# Designing an antibody against a YdhG-like protein

The target is a bacterial protein containing a YdhG-like domain.

Target sequence: MTPPPPITDPGVAAVFQAYPEPLRERLLALRTLVYEAAPSPLTESLKWGQPAWRRTDGRGTTVRLDALKGVDGGHALYVHCQTSLVDTFRGLYGDQLRFEGDRAILLSLDQPAPREALAHCIGLALSYRT

The binder is an antibody Fv, the paired variable domains of a heavy and a light chain.

Starting design: VH: QVQLVQSGAEVKKPGASVKVSCKASGYTGDFGATHWVRQAPGQGLEWMGRILLEIGYTKYAPRLQDRVTMTRDTSTSTVYMELSSLRSEDTAVYYCARPANIKNYYWGQGTTVTVSS VL: DVVMTQSPLSLPVTLGQPASISCKSSQSLDSKYSFPFFNWFQQRPGQSPRRLIYEISRRDSGVPDRFSGSGSGTDFTLKISRVEAEDVGVYYCMQNRYTPHTFGQGTRLEIK

The two are predicted to dock like this:
Amino acid sequence: MTPPPPITDPGVAAVFQAYPEPLRERLLALRTLVYEAAPSPLTESLKWGQPAWRRTDGRGTTVRLDALKGVDGGHALYVHCQTSLVDTFRGLYGDQLRFEGDRAILLSLDQPAPREALAHCIGLALSYRT
Amino acid sequence: QVQLVQSGAEVKKPGASVKVSCKASGYTGDFGATHWVRQAPGQGLEWMGRILLEIGYTKYAPRLQDRVTMTRDTSTSTVYMELSSLRSEDTAVYYCARPANIKNYYWGQGTTVTVSS
Amino acid sequence: DVVMTQSPLSLPVTLGQPASISCKSSQSLDSKYSFPFFNWFQQRPGQSPRRLIYEISRRDSGVPDRFSGSGSGTDFTLKISRVEAEDVGVYYCMQNRYTPHTFGQGTRLEIK
């Protein structure tokens, strides 16, 4: 597919710049996956200091990415906690992905995260409440 | 079912290089790592490093970082490990290993590299 | 580097009896999250290693329930409730919280 759009929001750019390598490059690869999974154009911004995406038309819910403090190489993909999304993800991918609470898919640099499962979860979040 | 198939045994002289391949068949994870671990005759396991599959970023054991290079070819699901300036102490079985998902961790069959004059 | 120290290094066991292997790390491996920072591997004679336990206490796919893991911080234990002949081999602990990842020196389990 096409490359993702360049980061134009200065706050988002600064946050990605601050991530240590190789975590920054991994999180940028996950950003590309967010755009690949998107059903429509996305608005990129910060939410709670974290890179975040939501459909520009205002539909769906927000997806966020961030590093996990206190865990070398840890990172997470976040969804809205007041949804049924993570319960749905557990039903679909409970033996492929690791989850925490009602809001997070937990990731690590050396733990595999199947591309199709992640893309599907992202698409479901971006289409939620449509 | 994931299977990791490594290239065949190699006999090398000191000072040469060896390049071992590791091809995944079946399901392949897109975000994760392939690790390389070696085992000298009668010895334990030594982690050599890993390569992150999606972005190609590597981390090597400090003992080996001046001599080891890991690369990947995503189109063929193959990872390579090259060790240069070989010495007799590099004689070992070289394994690739890959967590496939949370509950599955796969190892290749091993590649014997013998370094002798 | 994080040093992983196993004991015993040689473990003769009577068939059907329990076995226990200890592993101590030189640094704490505790984590806020359940990541696979501590693992146990088995290597049967002439075979590649096989993961038995990940995330301290979780069994890998296809691992019999006679294998269990426990521990926290710097102290970890692998237990086999009833040793079977197929359990012969070398057992390694491994930490993957810090790079380089490091293995224990191995515990050779024998039937005797």

The site on the target spans a loop and helix from E21 to R26, a loop from L68 to D72, and strands and loops between D95 and A113. It mixes charged side chains with nonpolar ones.

Binder residues are labelled heavy or light and numbered sequentially along each chain. Each candidate mutates the incumbent, the best design so far. All structures and outcomes here come from computation, with nothing measured experimentally.

## Heavy R50D

What does reversing the charge at heavy position 50 do?

Prediction: Heavy R50D ranks far worse, and the starting design stays. The arginine, in CDR-H2, only grazes target L109, and the candidate cannot be placed reliably on the target. An acid near target D110 may be repelled, but the contacts do not establish a cause.

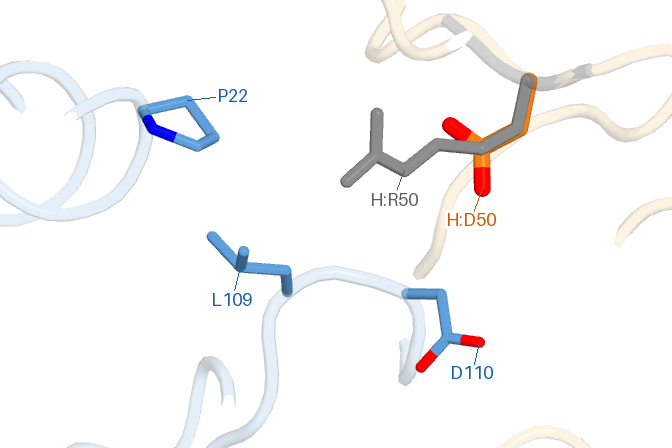
Heavy R50D is overlaid on the incumbent's pose, with the old side chain gray, the new one orange, and target P22, L109 and D110 blue. In every panel, a dashed line is a polar contact in that particular model; only those that persist from model to model count as bonds in the text.

## Heavy A100V and light P36T

How does a valine in CDR-H3 fare alongside a threonine in CDR-L1?

Prediction: Heavy A100V with light P36T brings a predicted gain and becomes the incumbent. Heavy A100 brushes target P112, while valine also reaches P114. Light P36 has no lasting contact, whereas threonine just meets target Q111. Elsewhere, heavy D30 gains a salt bridge to target R115, while heavy F31 loses target L118 and heavy H35 loses target D110. The loops may fit better, but neither mutation can be credited separately.

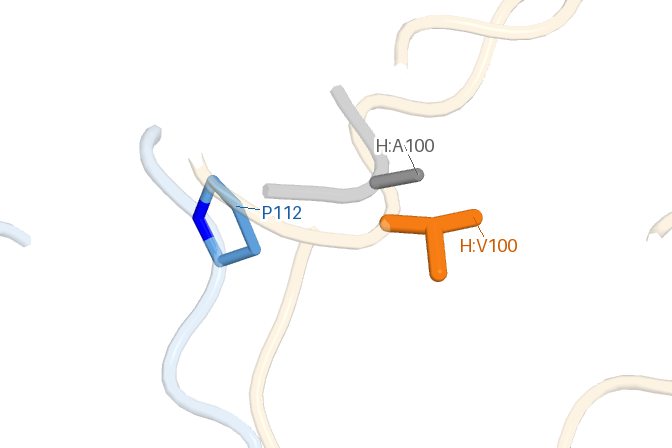
Heavy A100V is shown beside target P112.

## Heavy L52W and light R97L

What follows from a tryptophan in CDR-H2 and a leucine in CDR-L3?

Prediction: The result of heavy L52W with light R97L is a large predicted loss, so both are dropped. Tryptophan keeps the old contacts with target P22 and L109 and adds a hydrogen bond to the L109 backbone. Light position 97 skims the target's G70 loop before and after. However, heavy F31 loses target L30, L33 and its backbone hydrogen bond with A113, a disturbance that may outweigh the new bond.

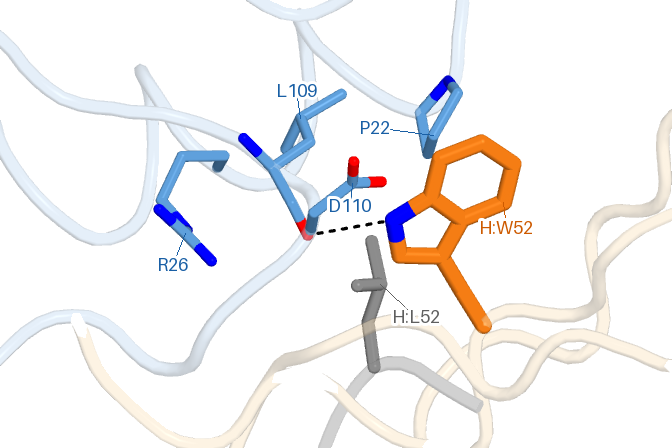
Heavy L52W appears with target P22, R26, L109 and D110.

## Heavy I102Y and light S34D

How does the site respond to a ring in CDR-H3 and an acid in CDR-L1?

Prediction: Heavy I102Y with light S34D ranks worse, leaving the incumbent in place. Isoleucine rests against target Q96 and L97, and tyrosine adds R98 and Q111. Light position 34 makes only glancing contacts either way. The cost may come from placing aspartate near target E100, or from heavy D30 losing its salt bridge to target R115.

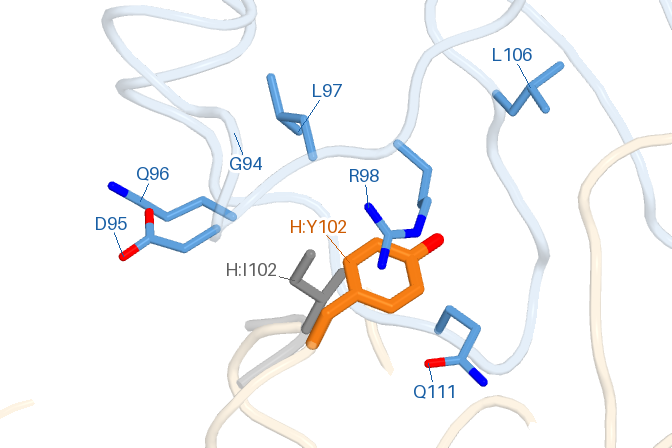
Heavy I102Y is drawn among target residues including Q96, L97, R98 and Q111.

## Heavy F31D

What happens when a CDR-H1 phenylalanine becomes aspartate?

Prediction: Heavy F31D ranks about level and is not adopted. Phenylalanine lies against target R26, A29, L30, L33, A113 and R115. Aspartate instead forms a salt bridge with R26, touches P112 and hydrogen-bonds to the A113 backbone. Heavy A33 also gains a backbone hydrogen bond with target D110. These polar contacts seem to offset the loss of nonpolar packing and of salt bridges elsewhere.

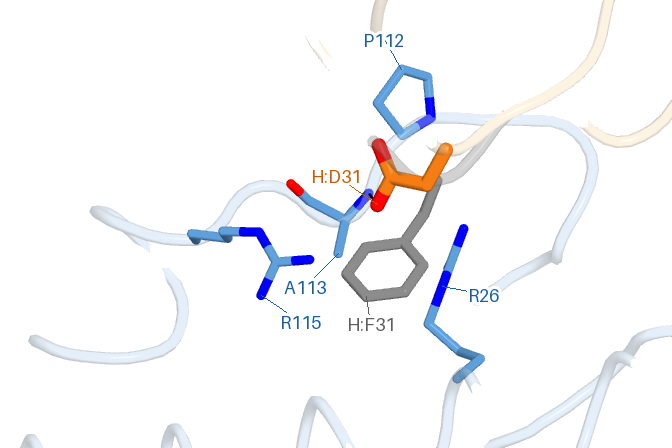
Heavy F31D is shown near target R26, P112, A113 and R115, with the incumbent overlaid on the new pose.

## Heavy P99E

Does replacing a CDR-H3 proline with glutamate matter?

Prediction: With heavy P99E the ranking is essentially unchanged, and proline stays. Both side chains contact target P112. Light S34 gains a hydrogen bond to target E100 while heavy D30 loses its salt bridge to target R115, changes that may cancel.

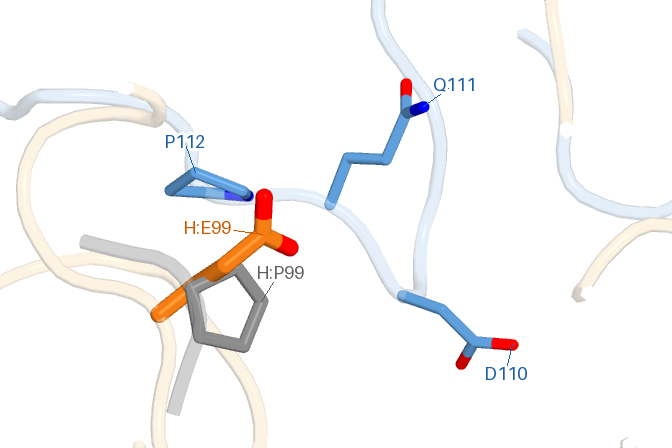
Heavy P99E appears beside target D110, Q111 and P112.

## Heavy F31Y with light F37S, R97L and T99A

What comes of changing CDR-H1, CDR-L1 and CDR-L3 together?

Prediction: Heavy F31Y with light F37S, R97L and T99A ranks far worse and is discarded. In the incumbent, heavy F31 occupies a largely nonpolar patch, where a tyrosine hydroxyl may fit poorly. Light F37 grazes target V71, light R97 grazes target G70, and light T99 has no stable contact. The candidate's placement is too uncertain to assign blame.

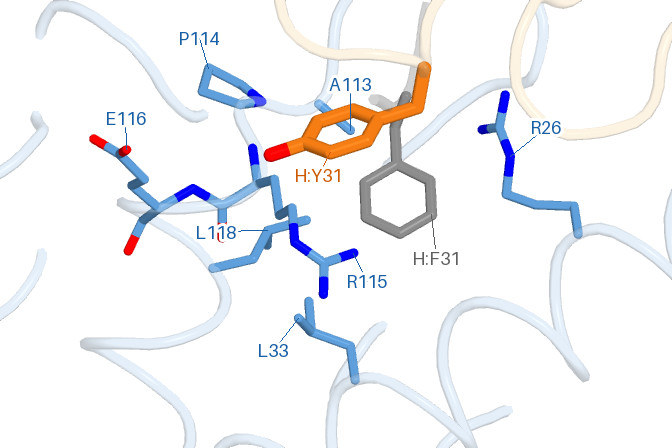
Heavy F31Y is overlaid on the incumbent's pose near target R26, L33, A113 and R115.

## Heavy F31D, I55Y and P99H with light R58L

How does aspartate at heavy position 31 fare in combination?

Prediction: Heavy F31D, I55Y and P99H with light R58L rank better, and all are carried forward. Aspartate again trades nonpolar packing for a salt bridge with target R26. Heavy Y55 lies against target E25, as isoleucine does, and light position 58 remains without a steady contact.

Where heavy P99 meets target P112, histidine hydrogen-bonds to D110 and touches Q111. Heavy H35 and the heavy A33 backbone also bond to target D110, although heavy R50 loses its salt bridge there. This network plausibly helps, but no mutation is isolated as the cause.

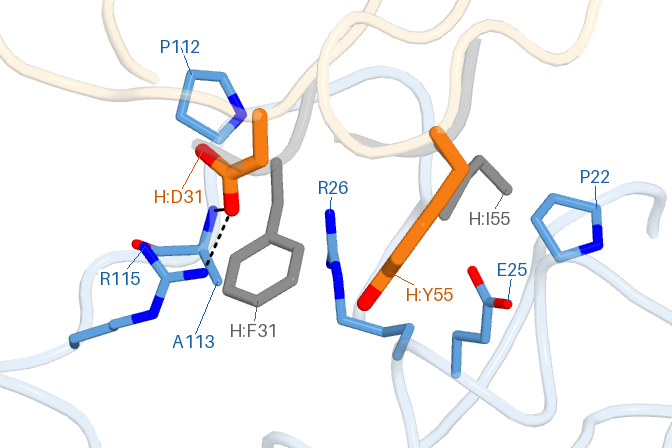
Heavy F31D and I55Y are shown near target P22, E25, R26 and A113, with the previous incumbent overlaid on the new pose.

## Heavy G32E and K103R

What if a CDR-H1 glycine becomes glutamate while a CDR-H3 lysine becomes arginine?

Prediction: A large predicted loss follows heavy G32E and K103R, so the incumbent holds. Glycine sits lightly against target L109 through P112, and lysine forms a salt bridge with target D95. No dependable arrangement emerges for the candidate. Since arginine preserves the charge, the likelier culprit is glutamate, which could crowd the loop and repel target D110.

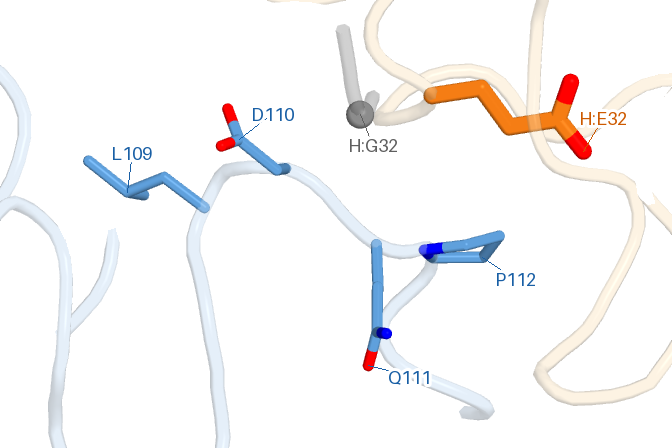
Heavy G32E is drawn with target L109, D110, Q111 and P112.

## Light R97L

What does leucine at light position 97 do by itself?

Prediction: Light R97L ranks worse, and arginine is retained. In this incumbent, arginine hydrogen-bonds to the backbone of target G70. Leucine's side chain cannot donate that bond and finds no consistent partner. This probably explains the loss, despite a new bond from light Y33 to the target K69 backbone.

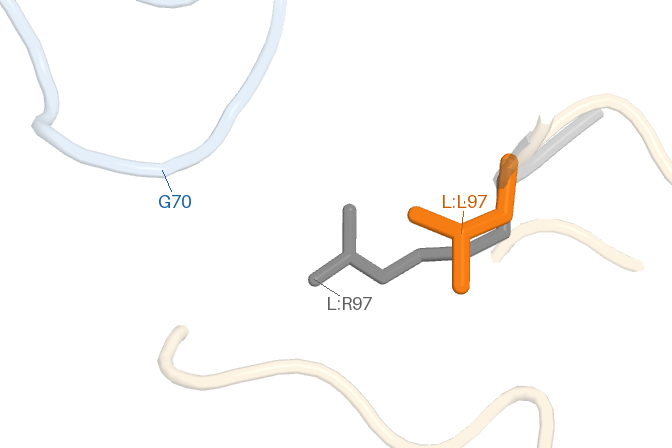
Light R97L appears beside target G70.

## Heavy L52W

What does tryptophan at heavy position 52 do by itself?

Prediction: Heavy L52W gives a predicted gain and joins the incumbent. Like leucine, it rests on target P22 and L109, but its ring NH can also donate a hydrogen bond, and one forms to the L109 backbone. Heavy D31 and Y55 gain hydrogen bonds to target R26, and heavy R50 replaces heavy K59 as the salt-bridge partner of target D72.

The earlier tryptophan candidate makes the L109 bond too, so that bond guarantees nothing. Its light R97L mutation or its different background, including heavy F31, may explain the contrast.

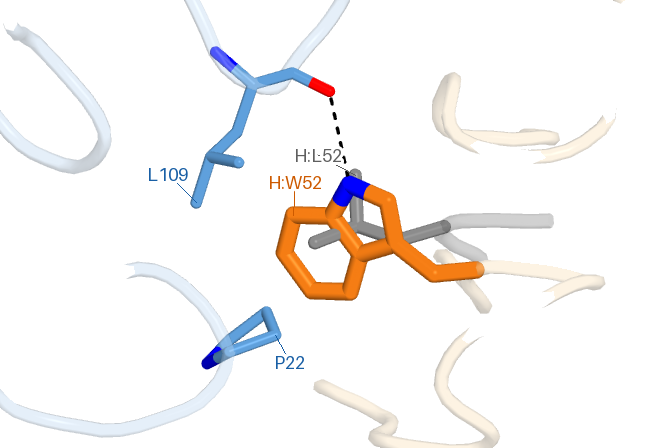
Heavy L52W is shown with target P22 and L109.

## Heavy Y57E and I102T

How do smaller, more polar side chains fare in CDR-H2 and CDR-H3?

Prediction: Heavy Y57E and I102T rank far worse, and neither is kept. Tyrosine covers target E21 and P22, whereas glutamate retains only P22 and may repel E21. Threonine gives up isoleucine's contact with target R98 while hydrogen-bonding to Q96 and Q111. The recently gained hydrogen bonds to target R26 and L109 disappear, which may add to the cost.

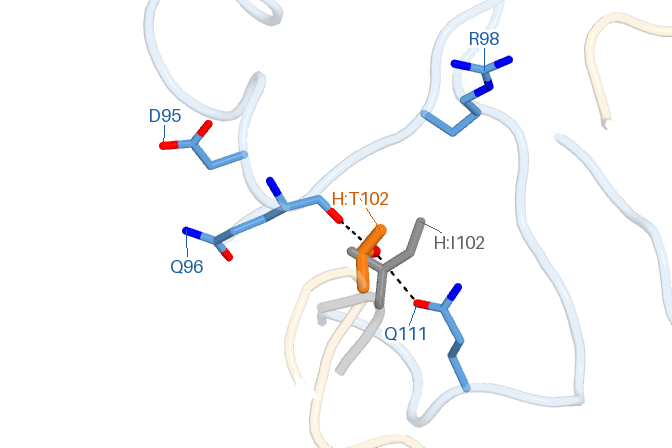
Heavy I102T appears with target D95, Q96, R98 and Q111.

## Heavy Y27F and G32F with light S34D and F35R

What is the effect of phenylalanines in CDR-H1 and charges in CDR-L1?

Prediction: Heavy Y27F and G32F with light S34D and F35R produce a large predicted loss and are set aside. In the incumbent, heavy Y27 and G32 brush the target's P112 loop, light S34 makes a backbone hydrogen bond with target R98, and light F35 nestles among target L68, V71, L106 and L107. The candidate has no trustworthy modelled position. Charge in that nonpolar patch and bulk in place of glycine are both plausible causes.

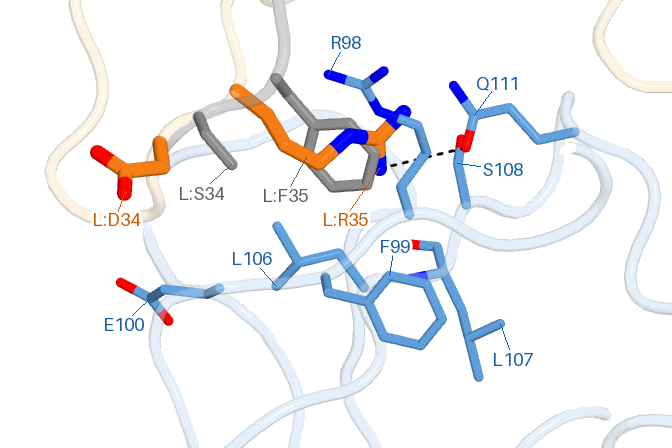
Light F35R and S34D are drawn near target R98, E100, L106 and L107.

## Heavy Y55I, H99K and I102Y with light S34N

What happens when contact residues in CDR-H2, CDR-H3 and CDR-L1 change at once?

Prediction: Heavy Y55I, H99K and I102Y with light S34N rank far worse, and the incumbent stands. Heavy I55 lacks tyrosine's hydrogen bond to target R26, and heavy K99 replaces histidine's hydrogen bond to target D110 with a salt bridge. Heavy Y102 leaves target R98 and bonds to the D95 and Q96 backbone, while light N34 adds a bond to the target F99 backbone. Heavy W52 loses its bond to target L109. The new polar contacts apparently fail to repay those lost.

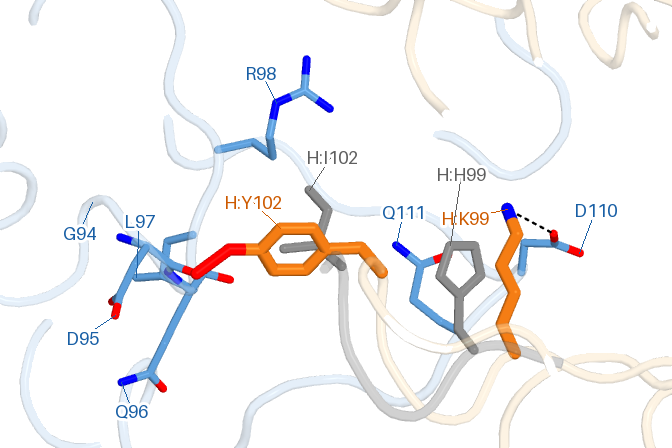
Heavy I102Y and H99K are shown near target D95, Q96, R98, D110 and Q111.

## The resulting design

The best design is the candidate that adds heavy L52W alone. It carries heavy F31D, L52W, I55Y, P99H and A100V with light P36T and R58L. It ranks far better than the start, and its interface is predicted with confidence.

Final design: VH: QVQLVQSGAEVKKPGASVKVSCKASGYTGDDGATHWVRQAPGQGLEWMGRIWLEYGYTKYAPRLQDRVTMTRDTSTSTVYMELSSLRSEDTAVYYCARHVNIKNYYWGQGTTVTVSS VL: DVVMTQSPLSLPVTLGQPASISCKSSQSLDSKYSFTFFNWFQQRPGQSPRRLIYEISLRDSGVPDRFSGSGSGTDFTLKISRVEAEDVGVYYCMQNRYTPHTFGQGTRLEIK

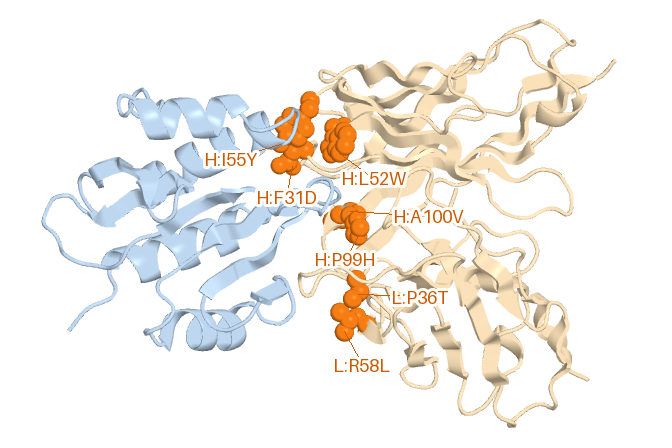
The whole final complex shows the target in pale blue, the binder in pale orange, and side chains that differ from the start as orange spheres.

## What this target wants

The predictions favor aromatic side chains around target P22: tryptophan at heavy 52, in a suitable background, and, less certainly, tyrosines at heavy 55 and 57. Heavy 31 accepts either phenylalanine for nonpolar packing or aspartate to pair with target R26. In the top-ranked design, target D110 takes hydrogen bonds from heavy H35, H99 and the heavy A33 backbone, and heavy I102 lies against target Q96 and R98.

On the light chain, the favored model puts the rings of Y33, F35 and F37 around target V71 and pairs light E55 with target R98. Light 97 ranks better as arginine, bonded to the target G70 backbone, than as leucine.

The predictions argue against aspartate at heavy 50. On weaker evidence from combined mutations, they also discourage replacing heavy G32 with a large side chain, putting charge at light 35, placing an acid at heavy 57 or light 34, and using tyrosine at heavy 102.